# Fitting a nanobody to a DUF1064 protein

How does a binder grip a surface where charged, polar and oily groups sit side by side? Burying a greasy patch is usually favorable, but any polar group buried with it needs a partner to replace the water it loses. The DUF1064 domain-containing protein from Parasutterella poses this problem to a 123-residue nanobody. Every structure and binding effect described here is computed, and none is measured.

Target sequence: MNKTETAFAAMLETRKRSGEIVDYWFEAVSFKIADNQCRYTPDFLVLLNDMSLVVFEVKGSFRIIADDAKVKCKVFSSKYPLQLYIVAPRPKKVGAGWECLSYTDEQPPINLN

Starting nanobody: QVQLQESGGGLVQAGGSLRLSCAASERSIDDYNVGWFRQAPGREREFLAQISVFGSPTYYAESVKDRTTISRDNAKNTVYLEMNNLNADDTGIYFCAARDIFSPRGEDRFAYWGQGTQVTVSS

Folding the sequences together gives this model.
């Protein structure tokens, strides 16, 4: 777990303790996205209070995302019924918290501030 | 960079319908979330509709949702806006715009814009 993932996990732990989420896991599940052992492991799986699951992919910056990571996220999002959110820390001068993207432009179901 | 060109504007009778096309070039449209906007003279640009890269979900401005449909045809590299029951308030320049979800945000949700097509509704 790198520094950025550790920071996101700390935020998720706070949300778990407050009851905003039920639980979370780091790199707990790997999904087949194509033949020939092509797999995608999201950084976090999160269980929400309505018993649904969402996944988070944590990046240091949206400007530095490898092309194969982008492809894996897109293929995952098209094949599986789990909403994927891609998050990165807000720039220091903007404030604390996380920026968030999704292919469907849906807001994430947890407070990222 | 994806380039967008709107077509299908012109003069339309009140109560009539329009079907606008947003043709993409240089890149495939199926990598982008696409929106439609319009701007009447002296007014701010107004969001109308958006369609995700996967074709669903779609989003509509409340003021037009009952008479508007956005769709995509990836084989033709084109996104469409259909709007029925037009009135004079629908007169303006209609723009399509594309967003790559990995584009830097903090500025604009849509980075790539067409030149616009004029729609004029006569009574």

Numbering runs sequentially along each chain, without an antibody scheme. The nanobody's binding loops, CDR1 to CDR3, face the target's helical K74, S77 and S78 and its loop from S102 to D105. Each mutant is compared with the parent, the best design up to that point.

## 1. P104V

What does P104V do to affinity for the target? It is predicted to leave it about the same, so the parent stays. The binder's CDR3 proline only grazes target R63, whereas valine rests against target F62 and L101. These hydrophobic neighbors suit valine, but the added contact brings no clear gain.

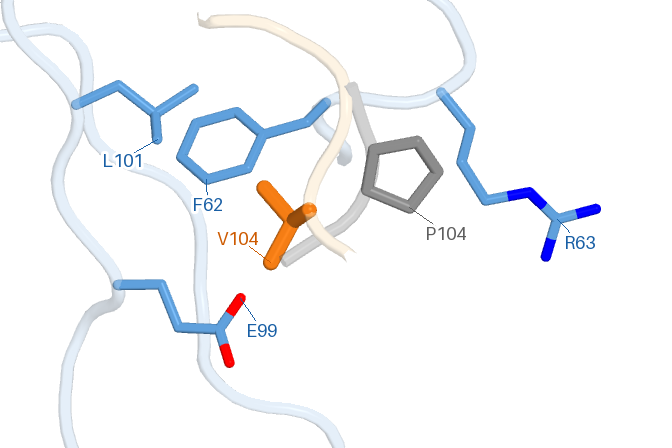
P104V beside target F62, R63, E99 and L101, with the old side chain gray, the new one orange and target residues blue. Throughout, dashed lines are the polar contacts of just the one model drawn; the discussion ignores those that don't recur across predictions.

## 2. D31T

Does D31T improve complementarity at the interface? No, predicted binding worsens sharply, and the mutant is dropped. The binder's D31, in CDR1, forms a salt bridge with target K74. Threonine has no charge to offer the lysine, which probably matters, although the mutant yields no reliable bound structure to inspect.

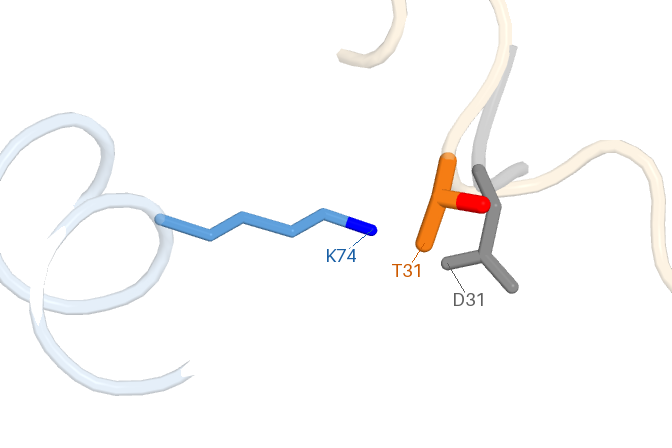
D31T near target K74, with the mutant laid onto the parent's pose.

## 3. S52K

Does the S52K mutant show enhanced affinity over the parent? No, computed affinity is greatly diminished, and serine stays. This small CDR2 residue lightly brushes target Y103 and T104. With lysine, the nanobody cannot be placed with confidence. A long, charged chain may simply not fit so near the target's loop.

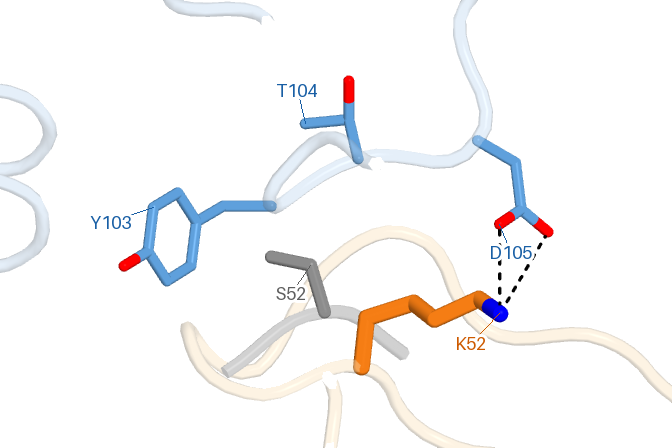
S52K with target Y103, T104 and D105.

## 4. N33H

Is binding better after N33H, or not? It is predicted to be better, and this mutant becomes the parent. In CDR1, asparagine hydrogen-bonds to target D105 and the backbone of target Y103. Histidine instead bonds to the target backbone at S102 and lies against Y103 and D105.

Elsewhere, binder S52 gains a hydrogen bond to the backbone of target T104, and binder F102 reaches target L101. Histidine's mix of polarity and packing surface appears to seat the nanobody more snugly.

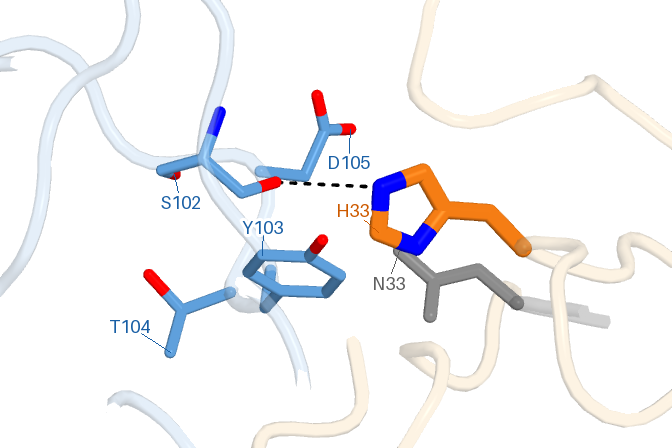
N33H alongside target S102, Y103, T104 and D105.

## 5. F54I/P57A

After F54I/P57A, does the nanobody bind more or less avidly? More avidly, the prediction suggests, and both CDR2 replacements pass into the parent. Binder F54 lies against target K74, S77, S78 and Y103. Isoleucine keeps S77, S78 and Y103 and adds target T104, which binder residue 57 touches as either proline or alanine.

The backbones of binder V53 and I54 now hydrogen-bond to that of target Y103, and V53 meets target K74. Smaller side chains may let the main chains approach, but neither replacement can be credited alone.

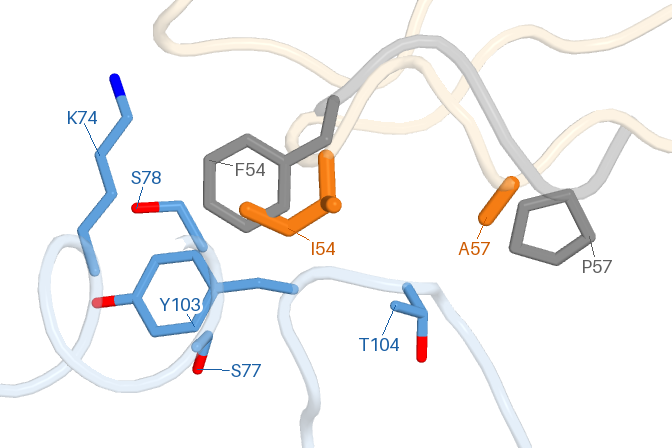
F54I/P57A with target K74, S77, S78, Y103 and T104.

## 6. D31A

Would D31A disrupt binding? Yes, modelled binding weakens, so aspartate is kept. The salt bridge to target K74 gives way to a faint touch from alanine. Since threonine also fares poorly, the missing negative charge is the likely common cause.

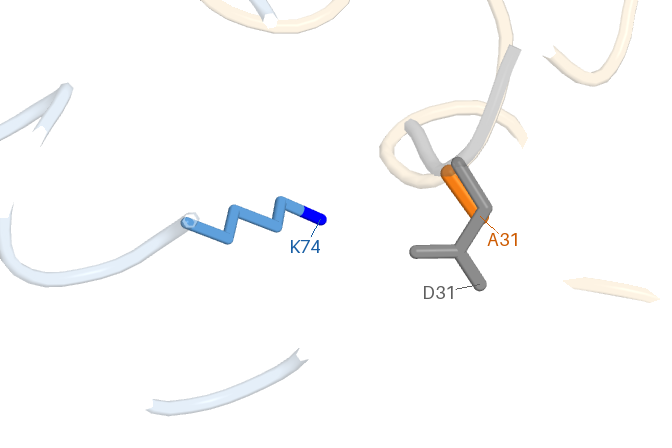
D31A next to target K74.

## 7. H33N

What happens to affinity with H33N? It is predicted to fall, and histidine remains. The restored asparagine hardly reaches target D105, giving up histidine's bond to the target's S102 backbone and its packing against Y103. Binder D30 also loses a salt bridge that it makes with target K74 in the parent, and binder F102 leaves target I86. Histidine's advantage over asparagine thus survives the CDR2 changes.

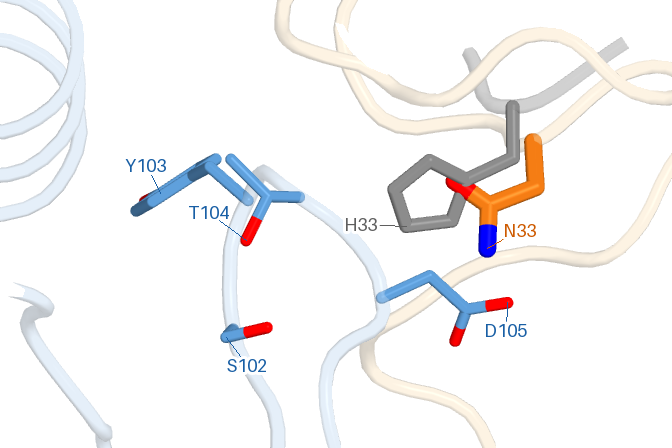
H33N with the target loop residues S102 to D105.

## 8. I101R

Does I101R make the interface more complementary? No, computed binding is far worse, and the parent stands. The binder's I101, in CDR3, nestles against target L101 and Y103, while the arginine mutant has no dependable docked position. Plausibly, this hydrophobic patch cannot accommodate a large, charged group.

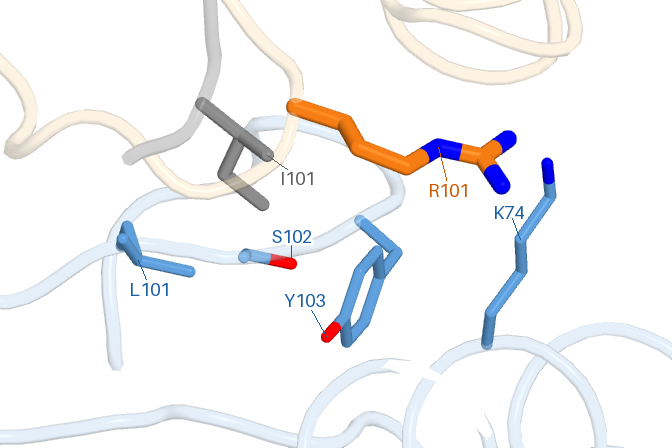
I101R among target K74, L101, S102 and Y103.

## 9. H33T

Is affinity enhanced in the H33T mutant? No, it is predicted to be comparable, so the parent is unchanged. Threonine gives up histidine's contacts with target S102 and Y103, but both touches and hydrogen-bonds to target D105. Binder S52 gains a bond to D105 as binder Q50 loses its own, and binder D30 lets go of target K74.

A ring is apparently not essential here. The polar contacts seem able to rearrange at little net cost.

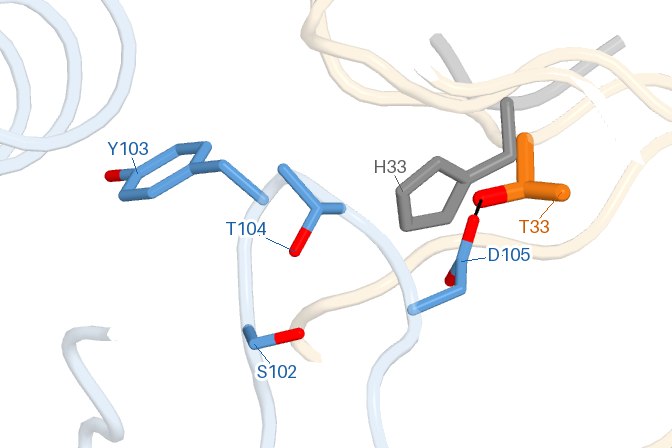
H33T facing target S102, Y103, T104 and D105.

## 10. D31W/I54Y

Is binding any better after D31W/I54Y? It is modelled as much worse, and neither replacement is kept. Tryptophan trades the salt bridge for packing against target K70, V71 and K74. Tyrosine still covers target S77, S78 and Y103, and it touches K74 and bonds to its backbone.

However, binder residues 53 and 54 lose their backbone bonds to target Y103, V53 leaves K74, and binder S52 loses its bond to target T104. The new packing seems a poor substitute, though the blame cannot be divided between the replacements.

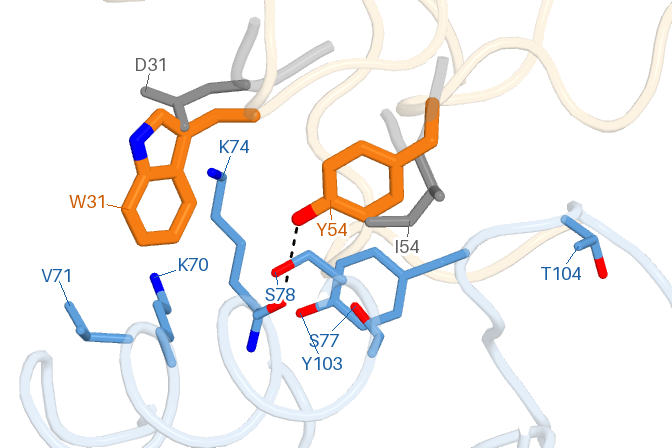
D31W/I54Y with target K70, V71, K74, S77, S78, Y103 and T104.

## 11. I54N

With I54N, does the nanobody bind more or less avidly? Much less avidly, by the prediction, so isoleucine stays. Asparagine hydrogen-bonds to target S77, but of isoleucine's packing partners it retains only target Y103. The bonds from binder residues 52 to 54 to the target's loop backbone disappear. Isoleucine's nonpolar shape probably supports CDR2 in a way that the polar amide cannot.

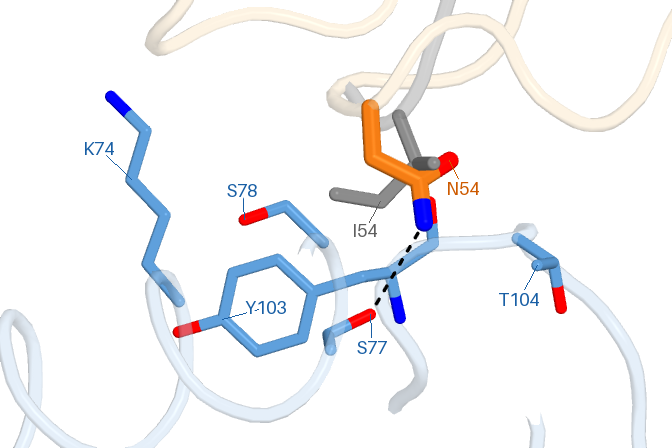
I54N amid target K74, S77, S78, Y103 and T104.

## 12. H33N/I54L

Would H33N/I54L disturb binding? Yes, severely in the computed comparison, and the mutant is set aside. Asparagine again scarcely touches target D105. Leucine packs against target S77, S78 and Y103 but lacks isoleucine's T104 contact and backbone bond to Y103. Binder S52 leaves target T104, and binder Y59 gains a bond to D105 while Q50 loses one.

H33N alone costs less, which hints that leucine adds to the damage. Branching close to the backbone, as isoleucine does, may matter as well as hydrophobicity.

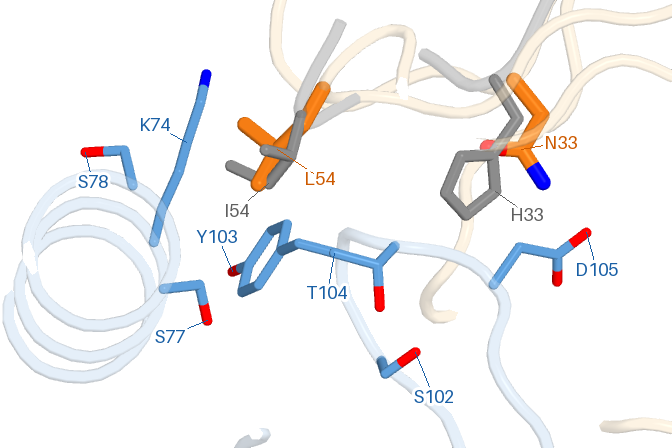
H33N/I54L with target K74, S77, S78 and S102 to D105.

## 13. A57Q

What does A57Q do to affinity? It reduces predicted affinity, and alanine is retained. Both residues touch target T104. With glutamine, binder Y59 gains a bond to the backbone of target D105, but binder S52 loses its bond to the T104 backbone. The longer side chain may nudge CDR2 out of position.

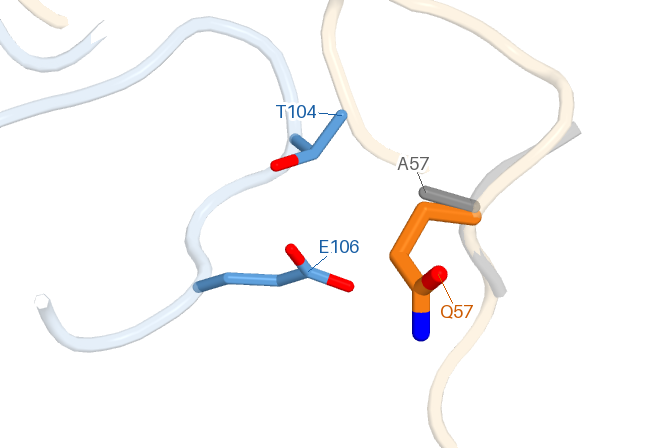
A57Q near target T104 and E106.

## 14. D30Q/I101V

Does D30Q/I101V improve the fit to the target? No, predicted binding is essentially unchanged, and the parent carries on. In CDR1, glutamine keeps the backbone hydrogen bond with target K74 but forfeits the salt bridge. Valine touches target L101 and Y103 just as isoleucine does. Unless the effects cancel, the binder can spare the charge at 30 and a little bulk at 101.

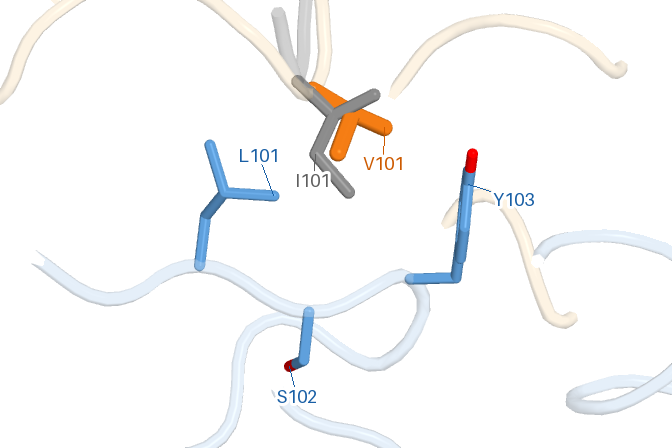
I101V beside target L101, S102 and Y103.

## 15. F102Y

Does the F102Y mutant show higher affinity than the parent? Yes, computed affinity is enhanced, and it becomes the parent. The binder's CDR3 phenylalanine packs against target I65, K70, I86 and Y103. Tyrosine exchanges I86 for target L101 and adds a hydrogen bond to Y103.

Keeping the ring while adding a polar partner plausibly explains the gain, which comes even though binder D30 loses its bonds to target K74.

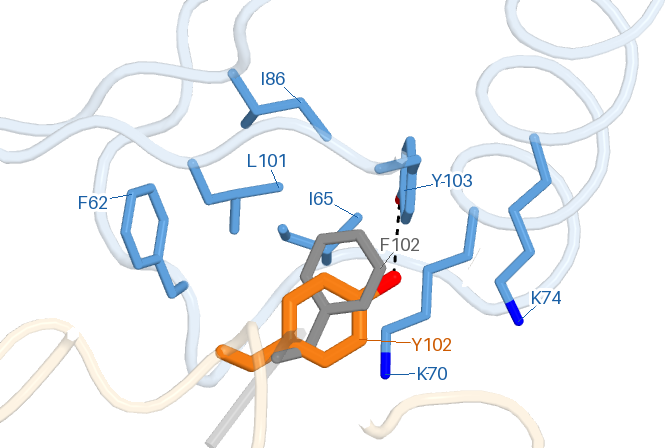
F102Y surrounded by target F62, I65, K70, K74, I86, L101 and Y103.

## 16. I54W/P104V

Is binding better after I54W/P104V, or not? It is predicted to be far worse, so the parent is kept. Tryptophan packs against target K74, S77, S78 and Y103 and hydrogen-bonds to S77, but misses T104. Binder residues 52 to 54 lose their bonds to the target's loop backbone. Binder Y102 shifts its packing from target Y103 to I86, and binder D30 regains its salt bridge.

Valine, like proline, only skims target E99. Because P104V is neutral in the starting design, the bulky tryptophan is the likelier culprit.

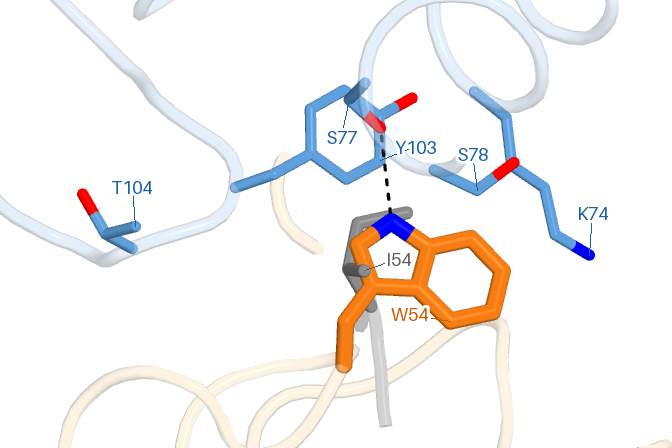
I54W with target K74, S77, S78, Y103 and T104.

## What does this target want from a binder?

The best design carries N33H/F54I/P57A/F102Y and is predicted to bind far better than the starting nanobody, with a confidently modelled interface.

Final nanobody: QVQLQESGGGLVQAGGSLRLSCAASERSIDDYHVGWFRQAPGREREFLAQISVIGSATYYAESVKDRTTISRDNAKNTVYLEMNNLNADDTGIYFCAARDIYSPRGEDRFAYWGQGTQVTVSS

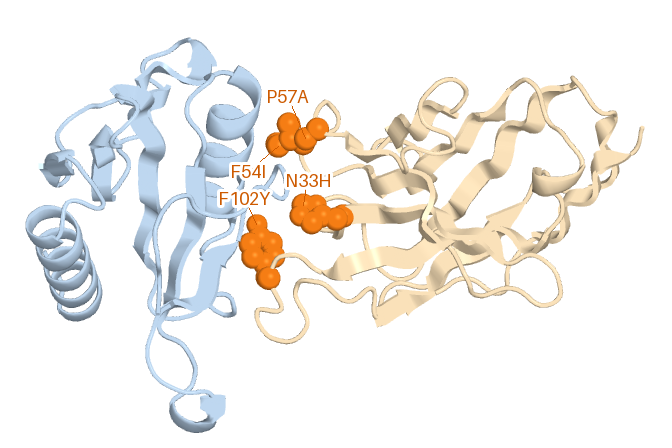
The whole final complex, with the target pale blue, the binder pale orange and side chains that differ from the start as orange spheres.

The predictions favor a close fit along the target's S102 to D105 loop, with binder residues 52 to 54 hydrogen-bonded to its backbone. That fit goes with small residues at binder positions 52 and 57 and isoleucine at 54. They also favor aspartate at 31 opposite target K74, histidine or threonine at 33, a compact aliphatic residue at 101 and tyrosine at 102 against target Y103. Binder Q50 and R99 engage target D105, and binder Y59 bonds to the T104 backbone, though these positions go untested.

The predictions argue against removing the charge at binder position 31, putting long cationic chains at 52 or 101, or using asparagine at 33 or glutamine at 57. At 54, asparagine fares badly, as do the double mutants carrying leucine, tyrosine or tryptophan. Here, extra side-chain contacts do not appear to repay the loss of bonds to the target's backbone.